User: The target is a thioesterase domain-containing protein from Streptococcus, possibly just one domain of it.
Its sequence is: MSDNHLHEIRVFENFDMVSFEKGHVIVTTEVVDKSLNYYGFAHGGYIFTLCDQISGLVSISTGFDAVTLQSSINYLKSGKLGDTLLIDGRCVHDGRTTKVVDVTVTNQLKQEVAKATFTMFVTGKRKDD
The starting design, an 86-residue minibinder, is: DPDDVDIVWVELEADDGDTVLAVLVLDKNNKVKGKKARLTTLNGVLYTGATFTNIDVSDDGKIITIVVDLSADNGEVKTMSATLTR

Folding the sequences together gives this model.
Amino acid sequence: MSDNHLHEIRVFENFDMVSFEKGHVIVTTEVVDKSLNYYGFAHGGYIFTLCDQISGLVSISTGFDAVTLQSSINYLKSGKLGDTLLIDGRCVHDGRTTKVVDVTVTNQLKQEVAKATFTMFVTGKRKDD
Amino acid sequence: DPDDVDIVWVELEADDGDTVLAVLVLDKNNKVKGKKARLTTLNGVLYTGATFTNIDVSDDGKIITIVVDLSADNGEVKTMSATLTR
């Protein structure tokens, strides 16, 4: 039984790093056909997964591996096929056990598509090199 | 605050009218902290690289000039530019 009845949603096909600084990571991606829901808009799970990935990258930018403990997301505007989404992740609490990351998703028209907050649980310190 | 940035969306244009979207990230002193131009197919040629050959931000941050060379694997180069006021 292969995937005859299940639509794959792809997330990380064209993700580009724009800026990577301690506690602040900015990436862009293009909404493609494989990222759409039944109604032809960017799937909510696709948007969430982009935000979750960025929260992990923000944790890495502070020198630590971390996993998502809790999150909250609001979907403010639909993403459309061919939109360029900018995902801006900012560490707003850089604790020893937890980090809190605010994520904003905007489109090329400067409209807010989603806003999220992630609590990341630190699992280890990254080695230099 | 030192972590505040300004995100600037720019529509770059070639002499033939083709356009490509780019984004700049500027700090509070109008210094470039990040940049990216969208890599895409134009007139049947896939551009896989981008080089920002000029980024000039006026002292007050109001005038931004950008020049980008898009490069394809076959060696073709397409120059894209914009000047914007904000």
What is the site like?

Reply: It is mostly a face of beta strands, where the target's nonpolar V18, I26 and L86 lie among charged residues such as D16, E21 and E30. The binder meets it with its first three strands and nearby loops. All structures and outcomes here are computed predictions, with nothing measured in a lab.

User: Each trial swaps binder residues in the incumbent, the best design so far. What comes of V5→S, A14→G, V25→L and G34→A?

Reply: The variant ranks worse. Binder V5, in a loop, rests on target H24, and V25, in the second strand, on I26. Serine sheds nonpolar surface and leucine needs more room, but with no reliable pose for the variant, the cause is uncertain.

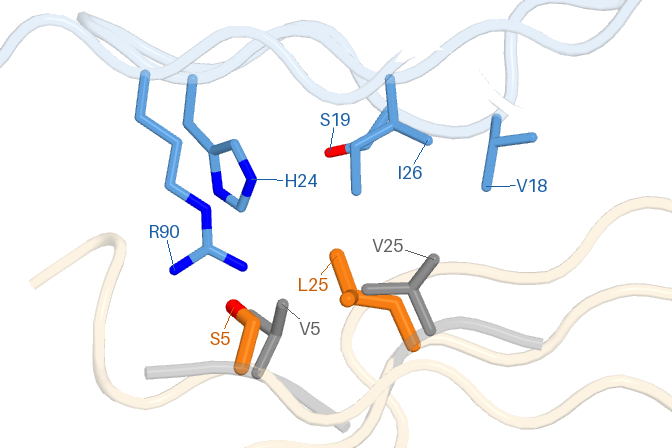
V25→L and V5→S near target H24 and I26, with old side chains gray, new ones orange and target residues blue. Each close-up shows one of several predicted models, with close polar atoms joined by dashes; the text counts only contacts that most of the models share.

User: And W9→F with L84→I?

Reply: They are predicted to impair binding. Binder W9, in the first strand, spreads across target T84, L86, N107, Q108 and K110, whereas binder L84 makes no lasting contact. The smaller ring may cover that patch less well, though the variant's placement is unclear.

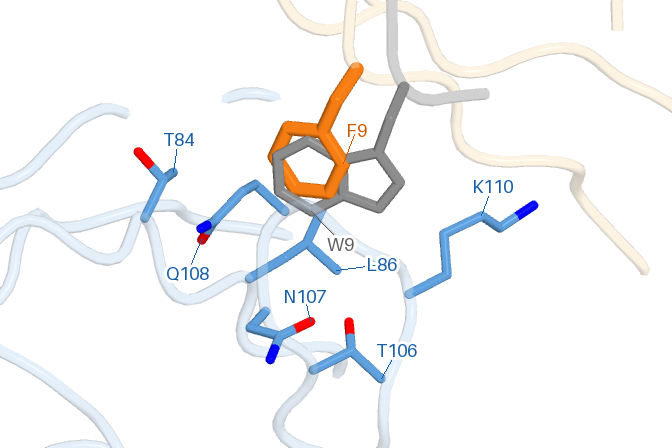
W9→F beside target T84, L86, Q108 and K110.

User: What about D3→G and R38→Y?

Reply: This is a poorer predicted binder, without a dependable pose. Both are loop positions: D3 grazes target H24 and R90, and R38 forms a salt bridge with E30. Tyrosine cannot supply that charge, and glycine may loosen the loop.

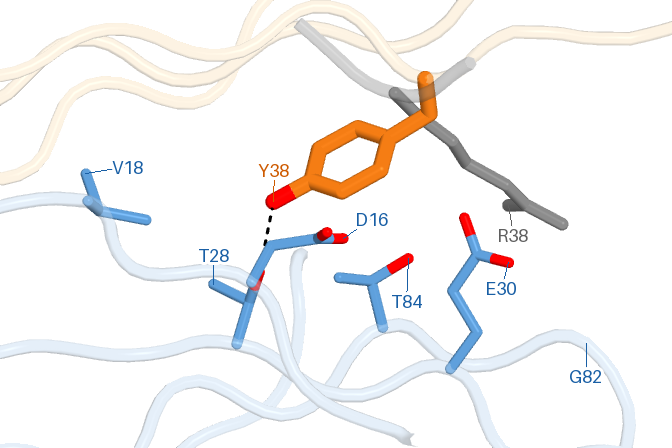
R38→Y near target E30, G82 and T84.

User: How do L21→W, V23→F, K36→L and R38→A fare?

Reply: The modelled interface deteriorates sharply. In the binder's second strand, L21 meets target T84 and Q108, and V23 meets V18. Larger rings may crowd them, while the other swaps remove the salt bridges from third-strand K36 to target D16 and from R38 to E30. No credible pose remains to separate these effects.

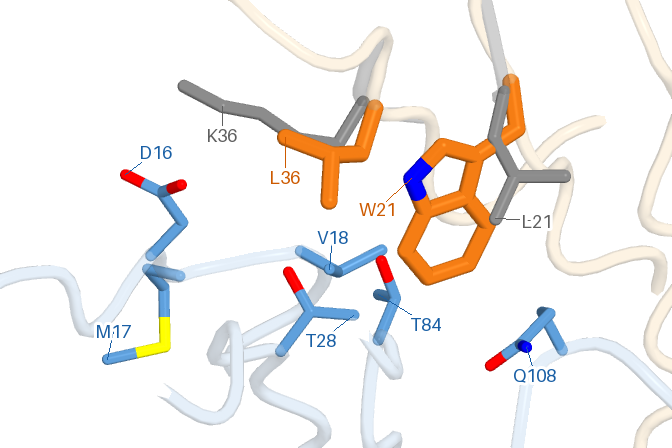
K36→L and L21→W overlaid on the incumbent's pose, near target D16, T84 and Q108.

User: Suppose the swaps are W9→F, V23→T, V25→D and R38→K.

Reply: That ranks far worse, and the docking becomes uncertain. Lysine keeps the positive charge, but threonine and aspartate put polar groups where the binder's valines meet target V18 and I26. Burying them could be costly, on top of shrinking W9.

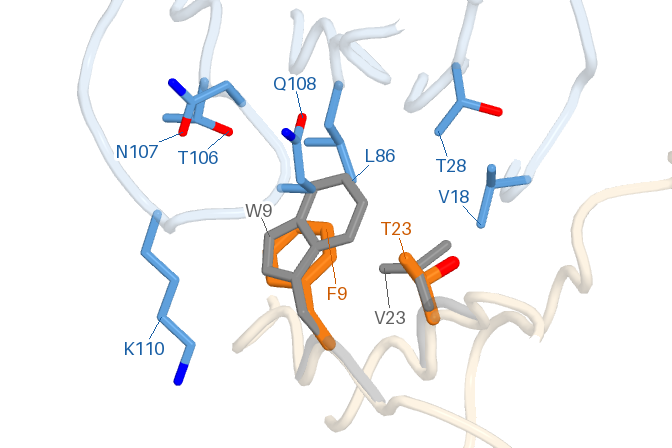
W9→F and V23→T overlaid on the incumbent's pose, near target V18, L86 and Q108.

User: What happens with D3→S, L21→T, K35→R and K36→I?

Reply: Predicted binding is greatly impaired, with no settled pose. Binder D3 and third-strand K35 only skim the target. Threonine has less reach than L21 toward target T84 and Q108, and isoleucine cannot pair with D16's charge, but neither swap is isolated.

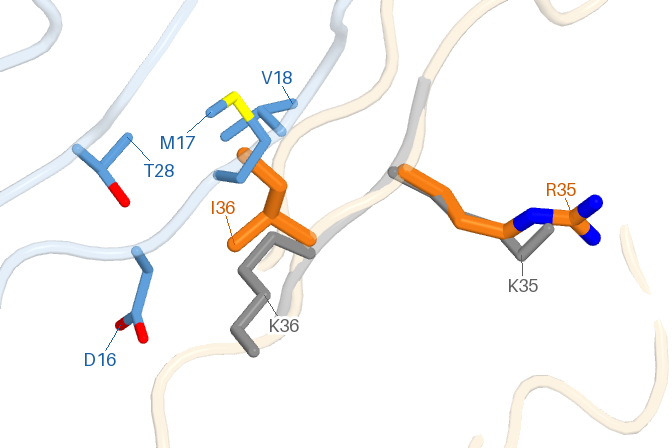
K36→I and K35→R overlaid on the incumbent's pose, near target D16 and V18.

User: And I7→M with V25→W?

Reply: The result is a much poorer predicted binder that finds no clear placement. Binder I7, in the first strand, lies against target L86, and V25 against I26. Both replacements are hydrophobic, so shape may be the trouble: methionine is more flexible and tryptophan far bulkier.

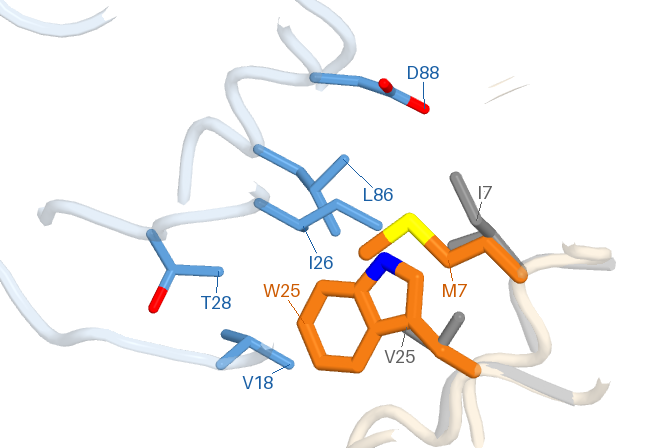
I7→M and V25→W overlaid on the incumbent's pose, near target I26 and L86.

User: Where do K33→F and R38→N land?

Reply: They rank far worse. Binder K33, in the third strand, makes a salt bridge with target E21 and a backbone hydrogen bond to S19. The swaps remove the charges facing both E21 and E30, a plausible cost, though the pose is too uncertain to confirm it.

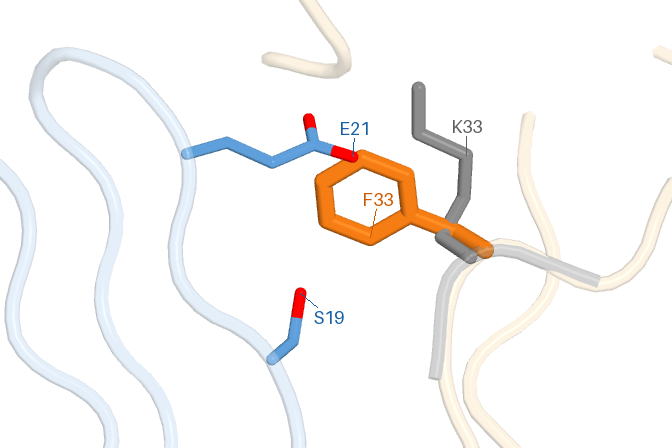
K33→F overlaid on the incumbent's pose, beside target S19 and E21.

User: What do D4→N and K36→V do?

Reply: Predicted binding is about unchanged, so the starting design remains the incumbent. Binder loop position 4 has no stable contact either way. V36 gives up the salt bridge but touches target D16 and V18. Binder P2 gains a backbone hydrogen bond to H24, while V23 leaves V18. Losing K36's charge therefore seems insufficient to explain the earlier setbacks.

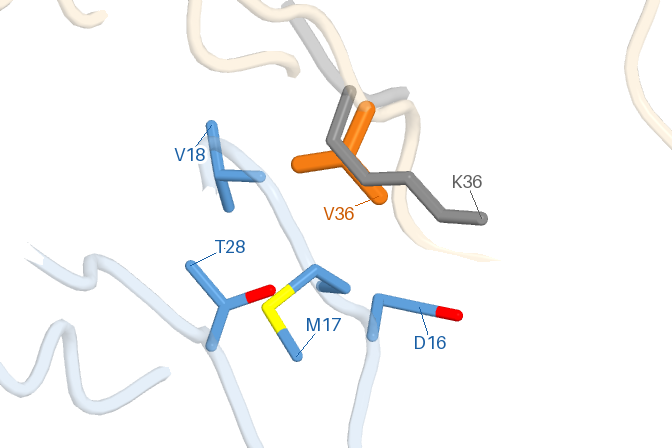
K36→V near target D16 and V18.

User: How about D4→Y and V25→E?

Reply: The modelled interface deteriorates badly, leaving no trustworthy pose. Since binder D4 has no regular contact, the likelier cause is a charged glutamate replacing valine against target I26.

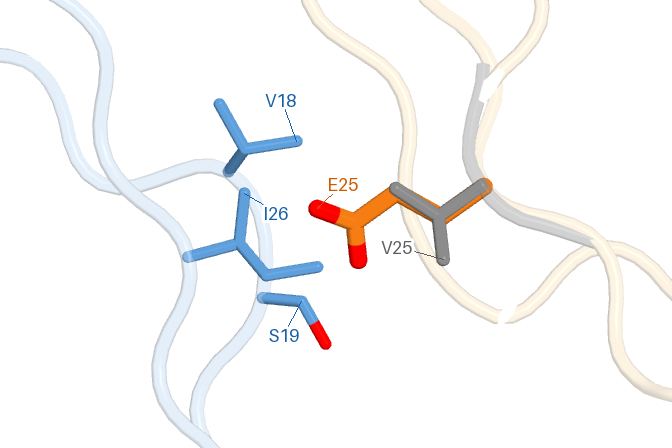
V25→E overlaid on the incumbent's pose, near target V18, S19 and I26.

User: What is the outcome of D3→Y and L21→F?

Reply: They are predicted to improve binding, and both enter the incumbent. Where aspartate only brushed the target, binder Y3 lies against G23, H24, R90 and C91. It hydrogen-bonds to the backbones of G23 and C91, and its own backbone bonds to R90. Tyrosine offers both a broad ring and a hydroxyl, which seems to suit this spot. Binder F21 keeps target Q108 but loses T84, so the contacts point to Y3 without isolating it.

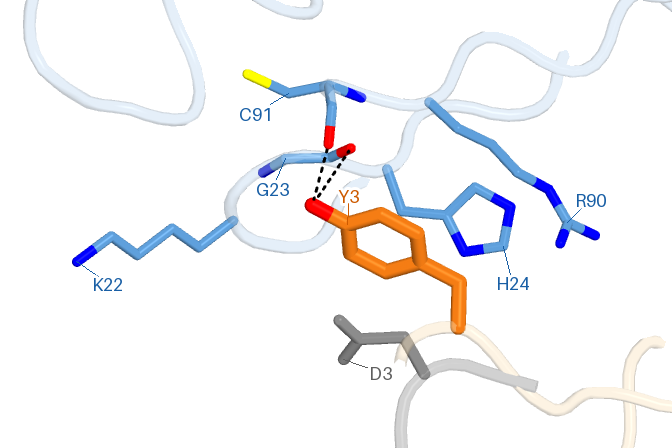
D3→Y among target G23, H24, R90 and C91.

User: From there, what about W9→V, V23→D, G34→L and R38→Y?

Reply: The variant ranks far worse and lacks a convincing pose. It removes the binder's broad W9 ring and its salt bridge to target E30, and puts a charge where V23 now touches V18 and L86. Leucine also adds bulk at third-strand G34, close to target V18 and S19. Any of these could contribute.

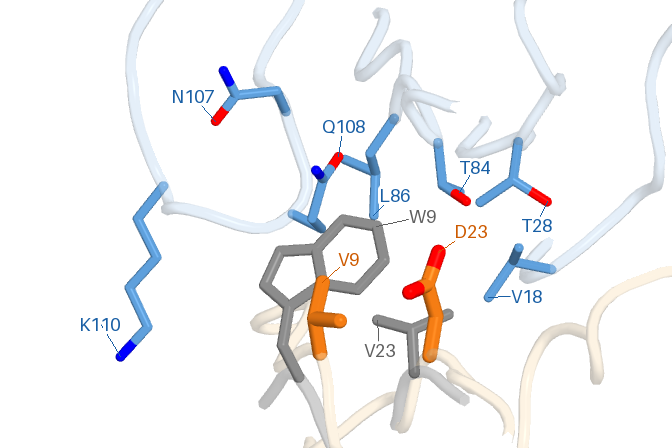
W9→V and V23→D overlaid on the incumbent's pose, near target V18, L86 and Q108.

User: And D1→S with V23→T?

Reply: This is a far poorer predicted binder, with its placement unresolved. The binder's terminal D1 forms a salt bridge with target R90, which serine cannot. Threonine resembles valine in shape but brings a hydroxyl toward target V18 and L86. Either change may matter.

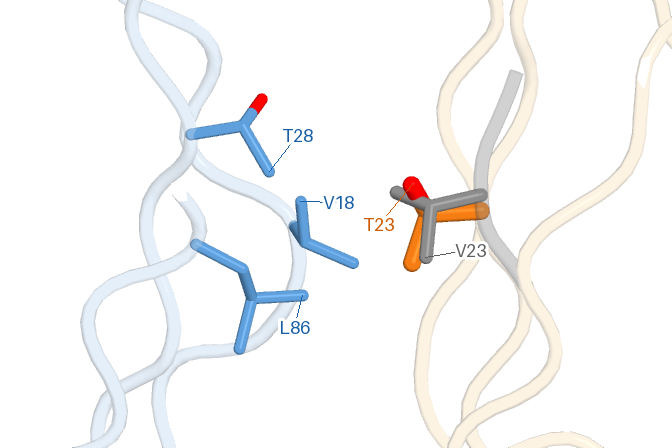
V23→T near target V18, T28 and L86.

User: What do V5→A and K35→Q give?

Reply: The ranking hardly moves, and neither is kept. Binder A5 only grazes target H24 and R90, where valine sat firmly on H24. Q35 skims V18 as lysine did. Close packing at position 5 appears dispensable in this design.

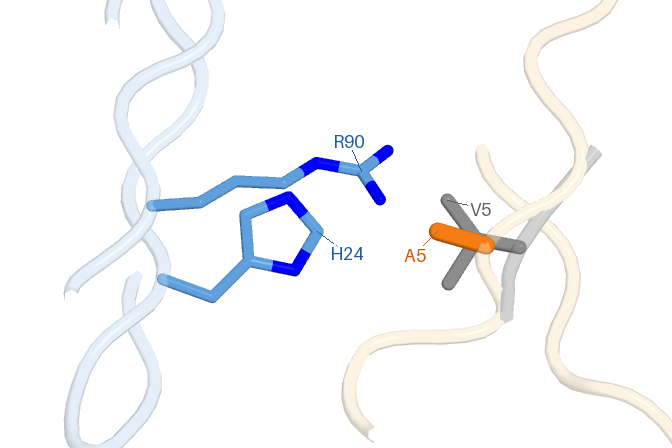
V5→A beside target H24 and R90.

User: How do F21→L and G49→S compare?

Reply: The modelled interface improves, making this the incumbent. Restored binder L21 touches target Q108 as phenylalanine did, and position 49, in the fifth strand, has no steady contact before or after. Binder I7 gains a backbone hydrogen bond to target K110, but Y3 loses its backbone bond to R90, W9 leaves N107 and V23 leaves L86. These mixed shifts do not clearly explain the gain.

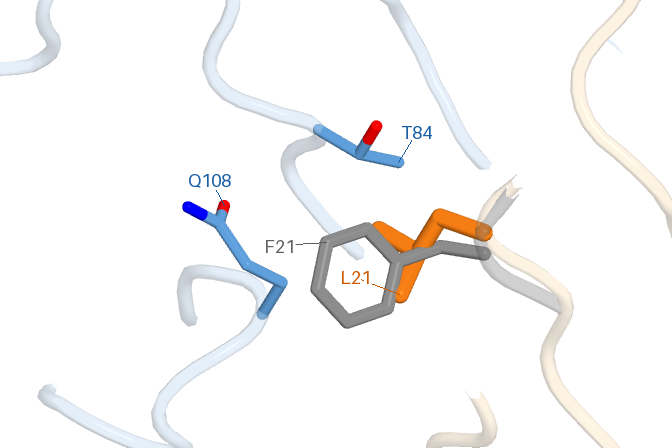
F21→L near target T84 and Q108.

User: What about R38→N, L39→R, I66→V and V67→T?

Reply: Together they rank better, and all are carried forward. Binder N38 still touches target E30, but trades arginine's salt bridge and its hydrogen bond to G82's backbone for a hydrogen bond to T84. Loop position 39, previously without steady contact, gains a salt bridge to target D16 and a backbone hydrogen bond to E30. Binder positions 66 and 67, in the sixth strand, make no lasting contact, and K33 loses its bond to target S19. R38→N also appeared in a far poorer variant, so it may depend on R39 keeping a positive charge nearby.

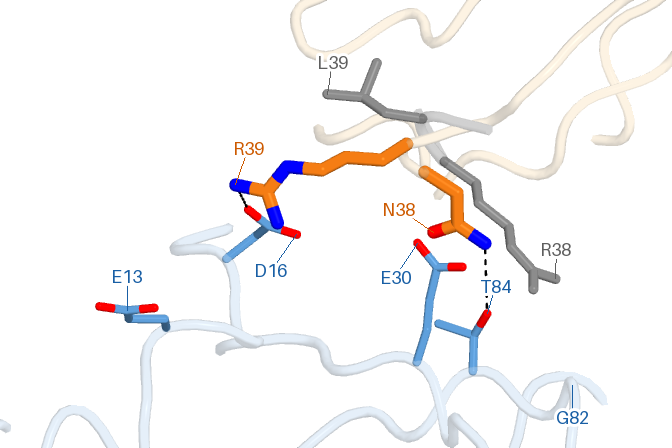
R38→N and L39→R near target D16, E30 and T84.

User: And I7→L with K36→R?

Reply: They are predicted to impair binding severely, and no firm pose emerges. Binder I7 rests on target L86 and bonds through its backbone to K110, while K36 pairs with D16. Leucine branches differently and arginine is bulkier, so fit may be at issue, but the contacts cannot say.

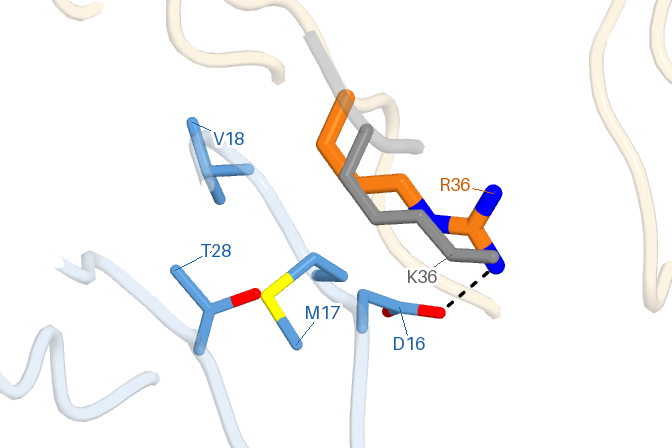
K36→R overlaid on the incumbent's pose, near target D16 and V18.

User: Which design comes out best overall?

Reply: It is the one carrying D3→Y, R38→N, L39→R, G49→S, I66→V and V67→T. It ranks far better than the start, and its interface is predicted with confidence.
Its sequence is: DPYDVDIVWVELEADDGDTVLAVLVLDKNNKVKGKKANRTTLNGVLYTSATFTNIDVSDDGKIITVTVDLSADNGEVKTMSATLTR

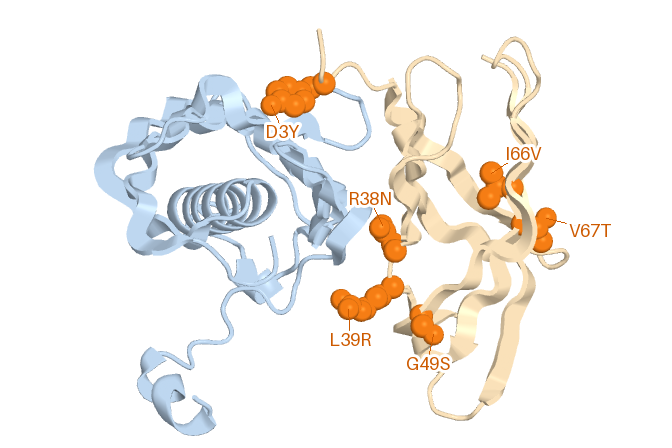
The final complex, with the target pale blue, the binder pale orange and side chains that differ from the start as orange spheres.

User: So what does this target want from a binder?

Reply: The predictions favor a nonpolar center: binder I7 on target L86, V23 on V18 and V25 on I26, with the broad W9 across T84, L86, Q108 and K110. At one edge they favor binder Y3, packing and hydrogen-bonding around target G23, H24, R90 and C91, with D1 paired to R90. Along the acidic side they favor binder K33 facing target E21 and R39 facing D16 near E30, with a polar N38 bonding to T84.

Binder position 21 accommodates leucine or phenylalanine, and alanine at 5 and valine at 36 appear tolerated. The predictions argue against polar or bulkier side chains at 23 and 25, a smaller one at 9, reshaping I7, and removing the charges facing E21 and E30 together. Because swaps always come in groups, each of these preferences is an inference.